User: What are the target and the starting design, and how do they fit together?

Expert: The target is a DUF4783 domain-containing protein from the Bacteroidota/Chlorobiota group: MQHGSAVDFVRQVRTYMRVFGLVMLPLVVLTYGEVRAQSSGERVLREIEAAFARGAEQEIMRRAADRIEIALFGANMLYSEAQAQLVLRTFFRDFPPRRFVFEEVSRNGPDWFAAGSYWHADGTEPFRIYVRLQERAGTWALRSIRINQRVRR

The starting design is a 64-residue minibinder: MSRFMKYLEIVKNSSFEETKKEIEELVEEAGDERKEFYEQLSEEEIRESPFVLFLLVDEFIEKK

The predicted pose of the binder on its target:
Amino acid sequence: MQHGSAVDFVRQVRTYMRVFGLVMLPLVVLTYGEVRAQSSGERVLREIEAAFARGAEQEIMRRAADRIEIALFGANMLYSEAQAQLVLRTFFRDFPPRRFVFEEVSRNGPDWFAAGSYWHADGTEPFRIYVRLQERAGTWALRSIRINQRVRR
Amino acid sequence: MSRFMKYLEIVKNSSFEETKKEIEELVEEAGDERKEFYEQLSEEEIRESPFVLFLLVDEFIEKK
């Protein structure tokens, strides 16, 4: 055991800590912007999740873009806000929700994709619902909804 | 099968003429107000959004 070995170790650790400090400050600034965008996107995603769970088509449409793509069991259409509201209202009438949560979320900068199981009847297979959110100028909007039968595999 | 799924399957799997016939049958069931609305539509308007038209007509059936 020698004193010079302990001193060399402390100097090396201090050097790494200084390098980490200089690198970590820019990383903190970069991640701060991502955290702010991510936190507002998380709130919008939770609002959409709750709206699906309640069958609240007006709450969904509050976050929708003025044109929204809806794919229903393989049929894909671009709808106006009024058309989309009618489609969702009728969907919730015929398939009242029992439970919905987003189970998967893919966050890729300004483009987020989320998927969940939509339970609407006892003993019936759930629907699979996918949504796409897009961020522009600090505002997150719902761009698409896809509703399919869930494939068990 | 729900009415939502019935209308969707018709639109996906039927010719326009078959789809139009099904809409017209629904219009007759929905009553005079819907029939008057439907008769004002051009063929092009019916072709544009037949699924939406099914849902518009259907929404008022229970009000009879």

All structures and binding changes here are computed by a model that judges predicted interfaces, and none is measured.

From binder helix 1, F4, M5 and L8 cover a hydrophobic target patch that includes L72, F73, F91 and F95. From helix 4, F51, V52, L55 and L56 lie mainly along the target helix carrying Q83, L86, V87 and T90. Binder D58 and E59 form salt bridges with target R93 and R89, respectively.

Each trial mutates the binder's parent sequence, meaning the best design so far.

User: What does E48Q+F51Y+L55W+E59H do?

Expert: E48 grazes target M77, F51 and L55 share target V87, and E59 pairs with R89. The variant comes out far behind in the prediction, with no reliable pose. Bulkier side chains may crowd the interface while the salt bridge disappears.

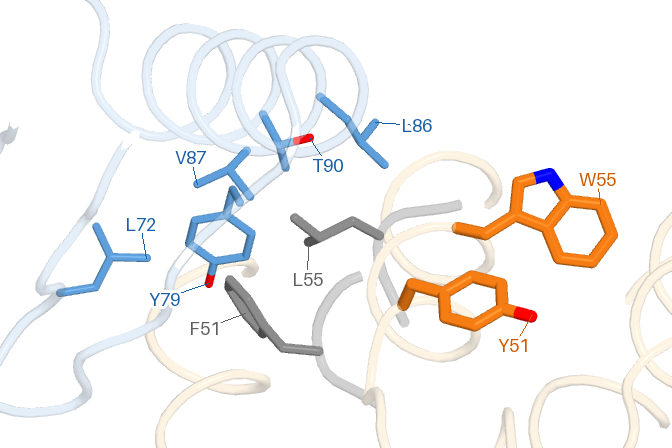
F51Y and L55W near target L72, L86 and V87, with old side chains gray, new ones orange and target residues blue. These views use one predicted model apiece and draw its polar contacts as dashes; the discussion ignores those that don't recur across predictions.

User: How about R3T+F4M+E48I?

Expert: R3 sits near the target's similarly charged R93, F4 touches six target residues from L72 to F95, and both make backbone hydrogen bonds to D94. E48 skims M77. The prediction puts this far behind. T3 loses its hydrogen bond, M4 keeps its own but misses F95, and I48 still skims M77. Methionine probably covers the patch less fully than a ring does.

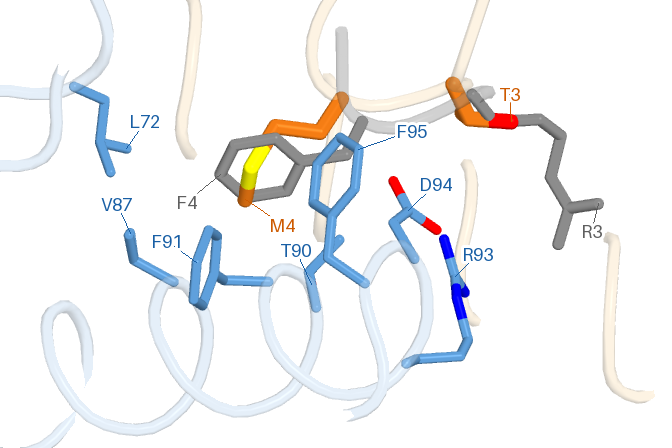
F4M and R3T beside target F91, D94 and F95.

User: And L8F+E48R+V52T+E59R?

Expert: L8 rests on target L72 and F73, E48 brushes M77, V52 meets Y79 and Q83, and E59 binds R89. The result is far behind in the prediction, its placement uncertain. One plausible cause is R59 repelling R89.

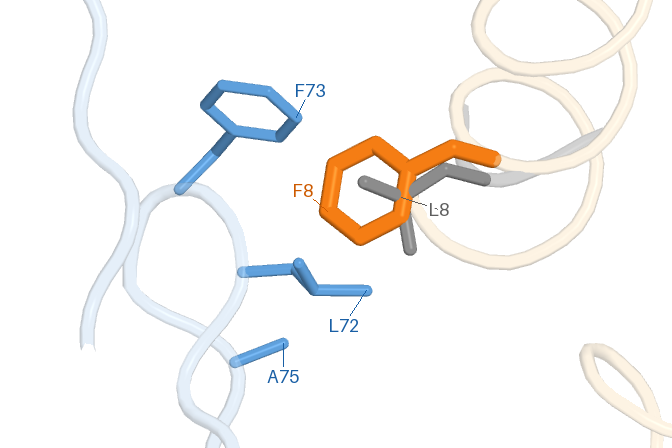
L8F beside target L72, F73 and A75.

User: What happens with K12M+I23L+E43D+K64Q?

Expert: K12 touches target A75 and hydrogen-bonds to the F73 backbone, while the others lack steady contacts. This comes out ahead in the prediction and becomes the parent sequence. M12 keeps the A75 contact without the hydrogen bond. An uncharged side chain may suit this hydrophobic edge, though no single mutation can be credited.

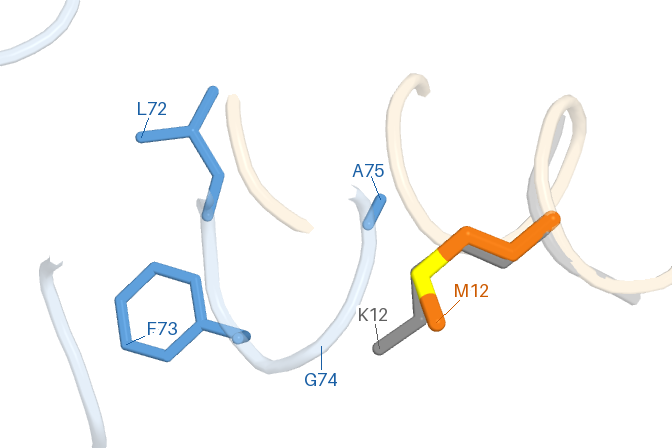
K12M beside target F73, G74 and A75.

User: What about S14G+S15D+S49N?

Expert: S14 and S15 lie in a loop without lasting target contact, and S49 just reaches target Q83. The design falls far behind in the prediction and has no dependable pose. Such sparse contacts don't explain the drop.

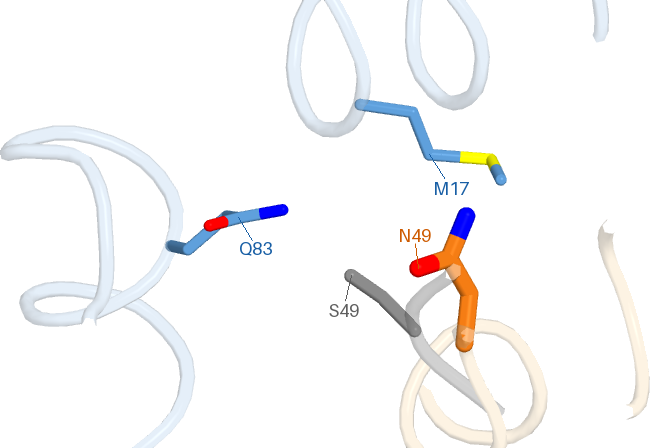
S49N near target M17 and Q83.

User: How does F4I+E59Y fare?

Expert: F4 fills the hydrophobic patch and E59 pairs with target R89. Here the variant lands far behind in the prediction, without a clear pose. Isoleucine likely cannot match the ring's reach, and tyrosine cannot form the salt bridge.

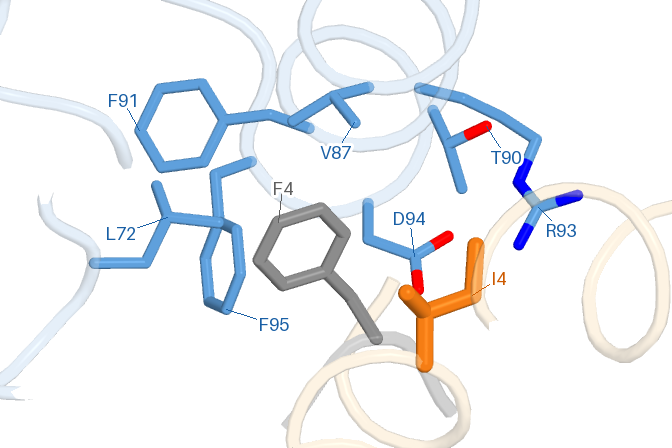
F4I near target L72, F91 and F95.

User: And F4L+L8A+K63N?

Expert: F4 and L8 share target L72, while K63 has no regular partner. The prediction leaves this far behind. L4 gains F73 but loses V87 and D94, and A8 only brushes L72, F73 and A75. Binder S2 and R3 also lose contacts with D94, although M5 reaches target F127 and M12 reaches G74. Two smaller side chains probably leave the patch underfilled.

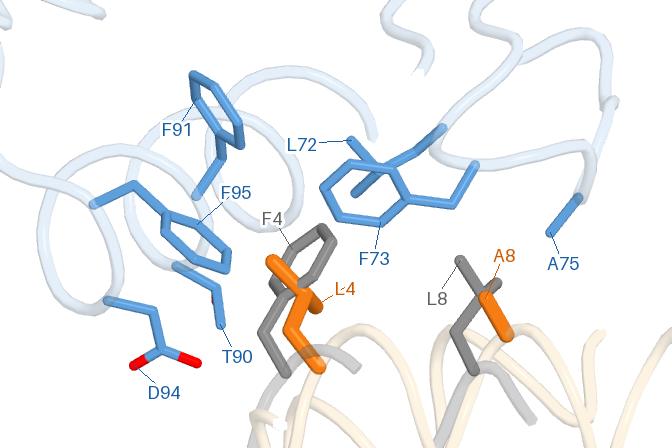
F4L and L8A beside target L72, F73 and F91.

User: What comes of K35I+Q40S+P50A?

Expert: None of the three holds a steady target contact. The trial comes out ahead in the prediction, so the parent sequence takes all three. The new residues make no steady contacts either. Replacing proline might steady helix 4, but that is conjecture.

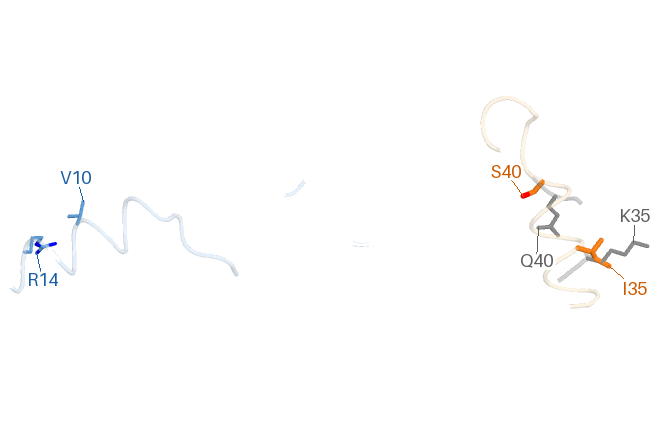
Q40S and K35I with target V10 and R14.

User: What about R3H+F4A+V52I+L56I?

Expert: R3 and F4 hold target D94 through backbone hydrogen bonds, with F4 also filling the patch. V52 meets Y79 and Q83, and L56 meets L86. In the prediction this ends far behind, with no trustworthy placement. Cutting F4 down to a methyl group likely leaves a cavity.

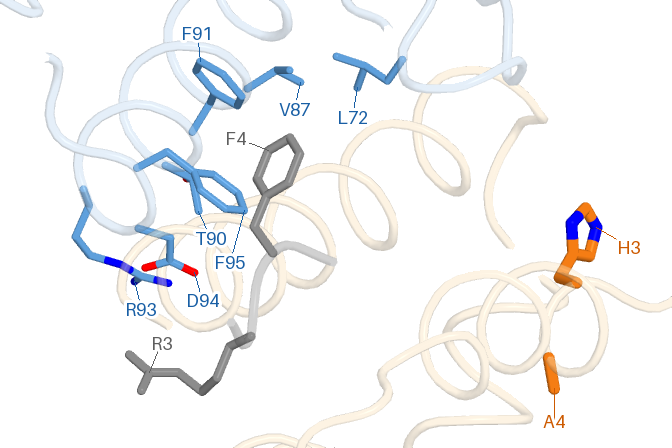
F4A and R3H near target F91, D94 and F95.

User: And T19I+R34M?

Expert: These sit in binder helices 2 and 3, without stable target contacts. The pair comes out ahead in the prediction and joins the parent sequence. Neither new residue engages the target, so any benefit is presumably indirect, perhaps through the binder's own packing.

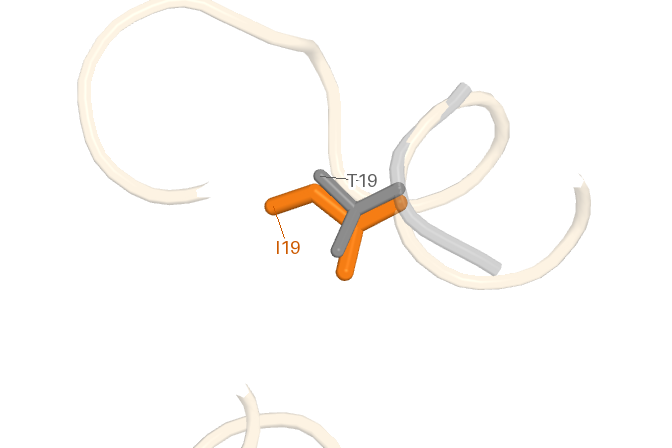
T19I, with no target residue close enough to draw.

User: How does M5F+L55M+E62K do?

Expert: M5 lies against target F73 and F95, and L55 against L86, V87 and T90. In this parent sequence, E62 touches R93 and forms a salt bridge with it. The variant drops far behind in the prediction, its pose unresolved. K62 may repel R93, and the two hydrophobic swaps may fit poorly.

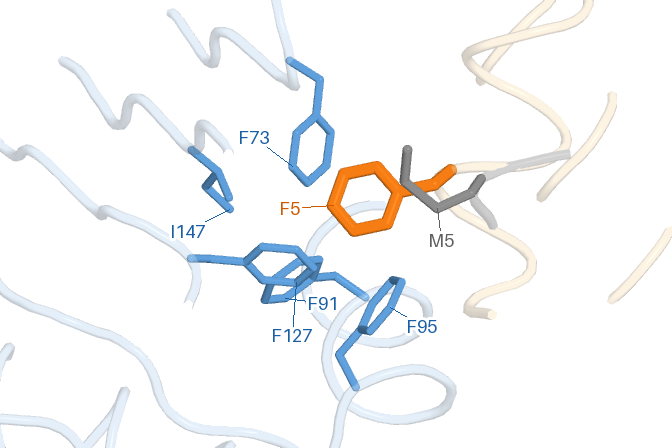
M5F near target F73, F95 and F127.

User: What about F51K+L55M+E62R?

Expert: F51 contacts target L72 and V87, L55 lies on the target helix, and E62 pairs with R93. This too comes out far behind in the prediction, with no convincing pose. Burying lysine against hydrophobic residues is probably costly, as is facing one arginine with another.

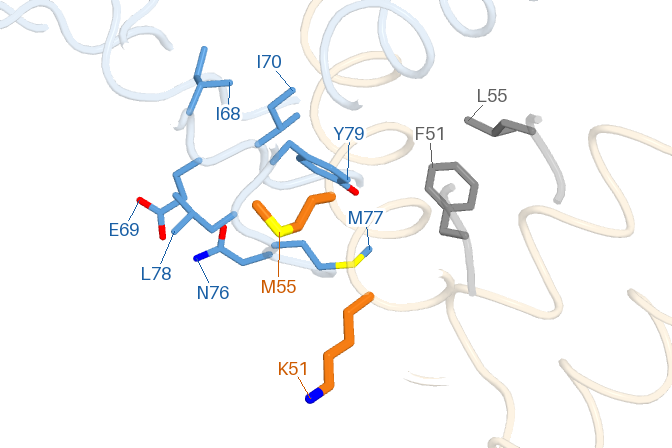
L55M and F51K with target I70, M77 and Y79.

User: And E59P+E62R?

Expert: The two glutamates pair with target R89 and R93. The prediction places the variant far behind. Neither replacement keeps a steady contact, and binder D58 loses its salt bridge too, though I61 gains a backbone hydrogen bond to R93. The charge pairing is gone, and proline probably distorts helix 4.

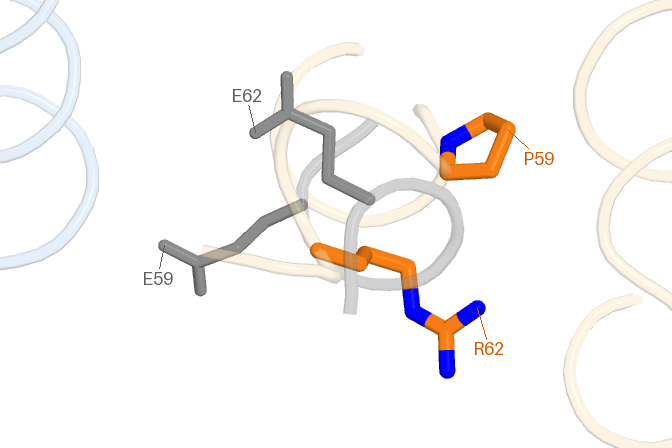
E59P and E62R, with no target residue close enough to draw.

User: What does M12Q+S49D+L56K do?

Expert: M12 touches target A75, S49 grazes Q83, and L56 rests on L86. It comes out about level in the prediction, and the parent sequence stays. Q12 retains A75, D49 hydrogen-bonds to Q83, and K56 only brushes L86. These positions may tolerate polar residues, or gains and losses may cancel.

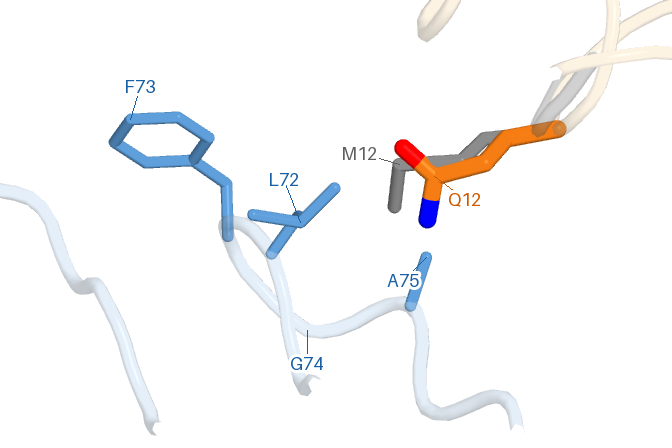
M12Q beside target F73, G74 and A75.

User: How about L8Q+M12E?

Expert: L8 covers target L72 and F73, with M12 next to it on A75. The pair finishes far behind in the prediction, with no settled pose. Polar groups likely suit this hydrophobic surface poorly, especially at the more central position 8.

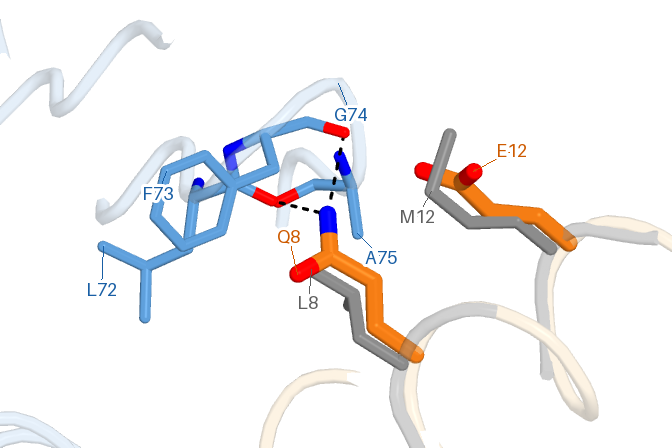
L8Q and M12E near target L72, F73 and A75.

User: And E9Q+M12Q+V52A+E59P?

Expert: E9 has no steady partner, M12 meets target A75, V52 meets Y79 and Q83, and E59 pairs with R89. The outcome is far behind in the prediction, and the pose is unreliable. Q12 appears in the level trial, so suspicion falls more on the proline and the smaller A52.

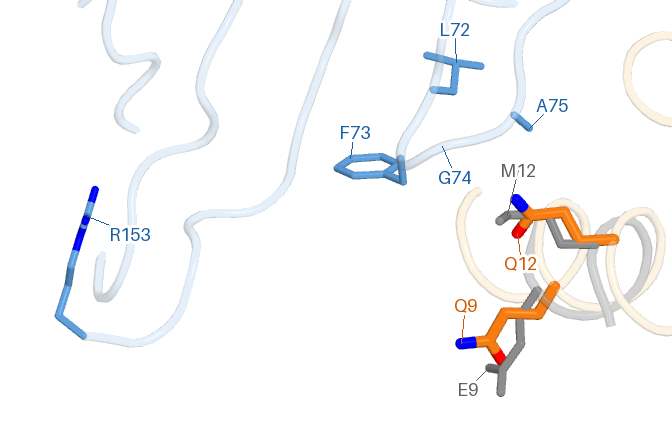
M12Q and E9Q near target F73, A75 and R153.

User: What happens with V52E+E59F?

Expert: V52 nestles against target Y79 and Q83, while E59 engages R89. The design comes out far behind in the prediction, lacking a credible pose. It probably buries a charge at one position while giving up a useful one at the other.

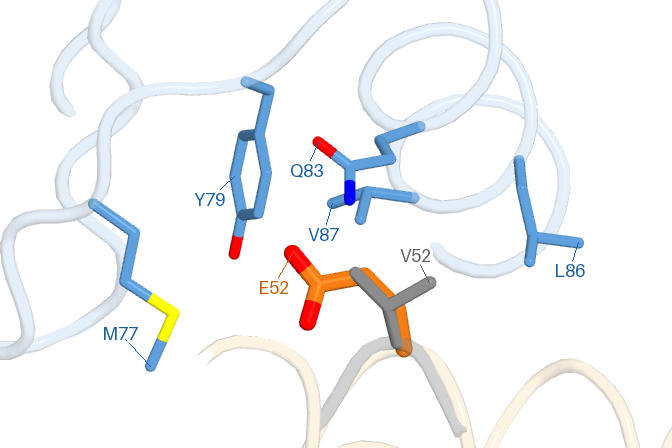
V52E near target Y79, Q83 and L86.

User: And E29K+M34F+V57I?

Expert: None has a persistent target contact. The prediction sets this variant far behind. The replacements make no steady contacts either, so the interface offers no explanation, though the binder's own packing may suffer.

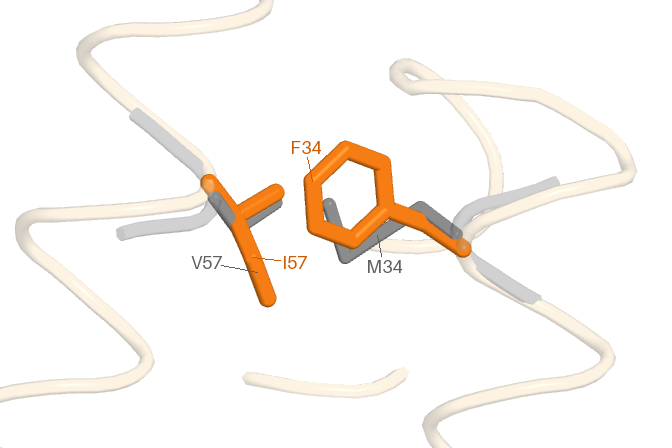
M34F and V57I, with no target residue close enough to draw.

User: Which design is best overall?

Expert: It is the one carrying K12M+I23L+E43D+K64Q, K35I+Q40S+P50A and T19I+R34M: MSRFMKYLEIVMNSSFEEIKKELEELVEEAGDEMIEFYESLSDEEIRESAFVLFLLVDEFIEKQ

It comes out far ahead of the start in the prediction, with a confidently modelled interface. Of its mutations, only K12M is in steady contact with the target.

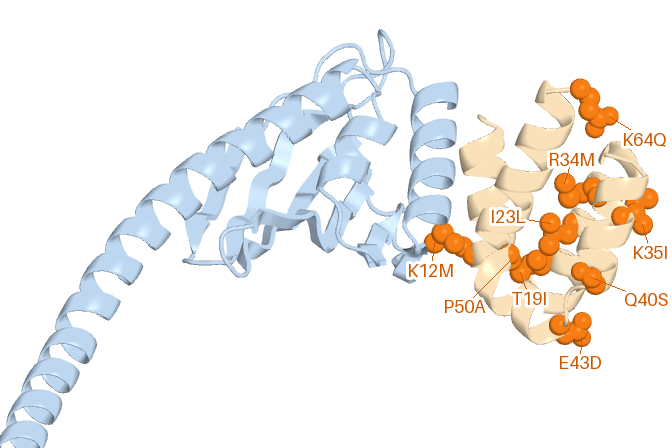
The final complex, target pale blue and binder pale orange, with side chains that differ from the start as orange spheres.

User: So what does this target want from a binder?

Expert: The predictions favor a closely fitted hydrophobic center flanked by acids, though the mutations come in groups and individual roles are inferred.

On binder helix 1, they favor aromatic F4 against target L72, F91 and F95, supported by M5 and L8 on F73, with the backbone of residues 3 and 4 bonding to D94. On helix 4, they favor hydrophobic F51, V52 and L55 against target L72, Y79, L86 and V87, and acidic D58, E59 and E62 facing R89 and R93. Binder positions 12, 49 and 56 appear more forgiving, and changes away from the interface can help or hurt.

They disfavor shrinking F4, crowding the center or putting polar groups into it, placing proline in helix 4, and setting positive charges opposite the target's arginines.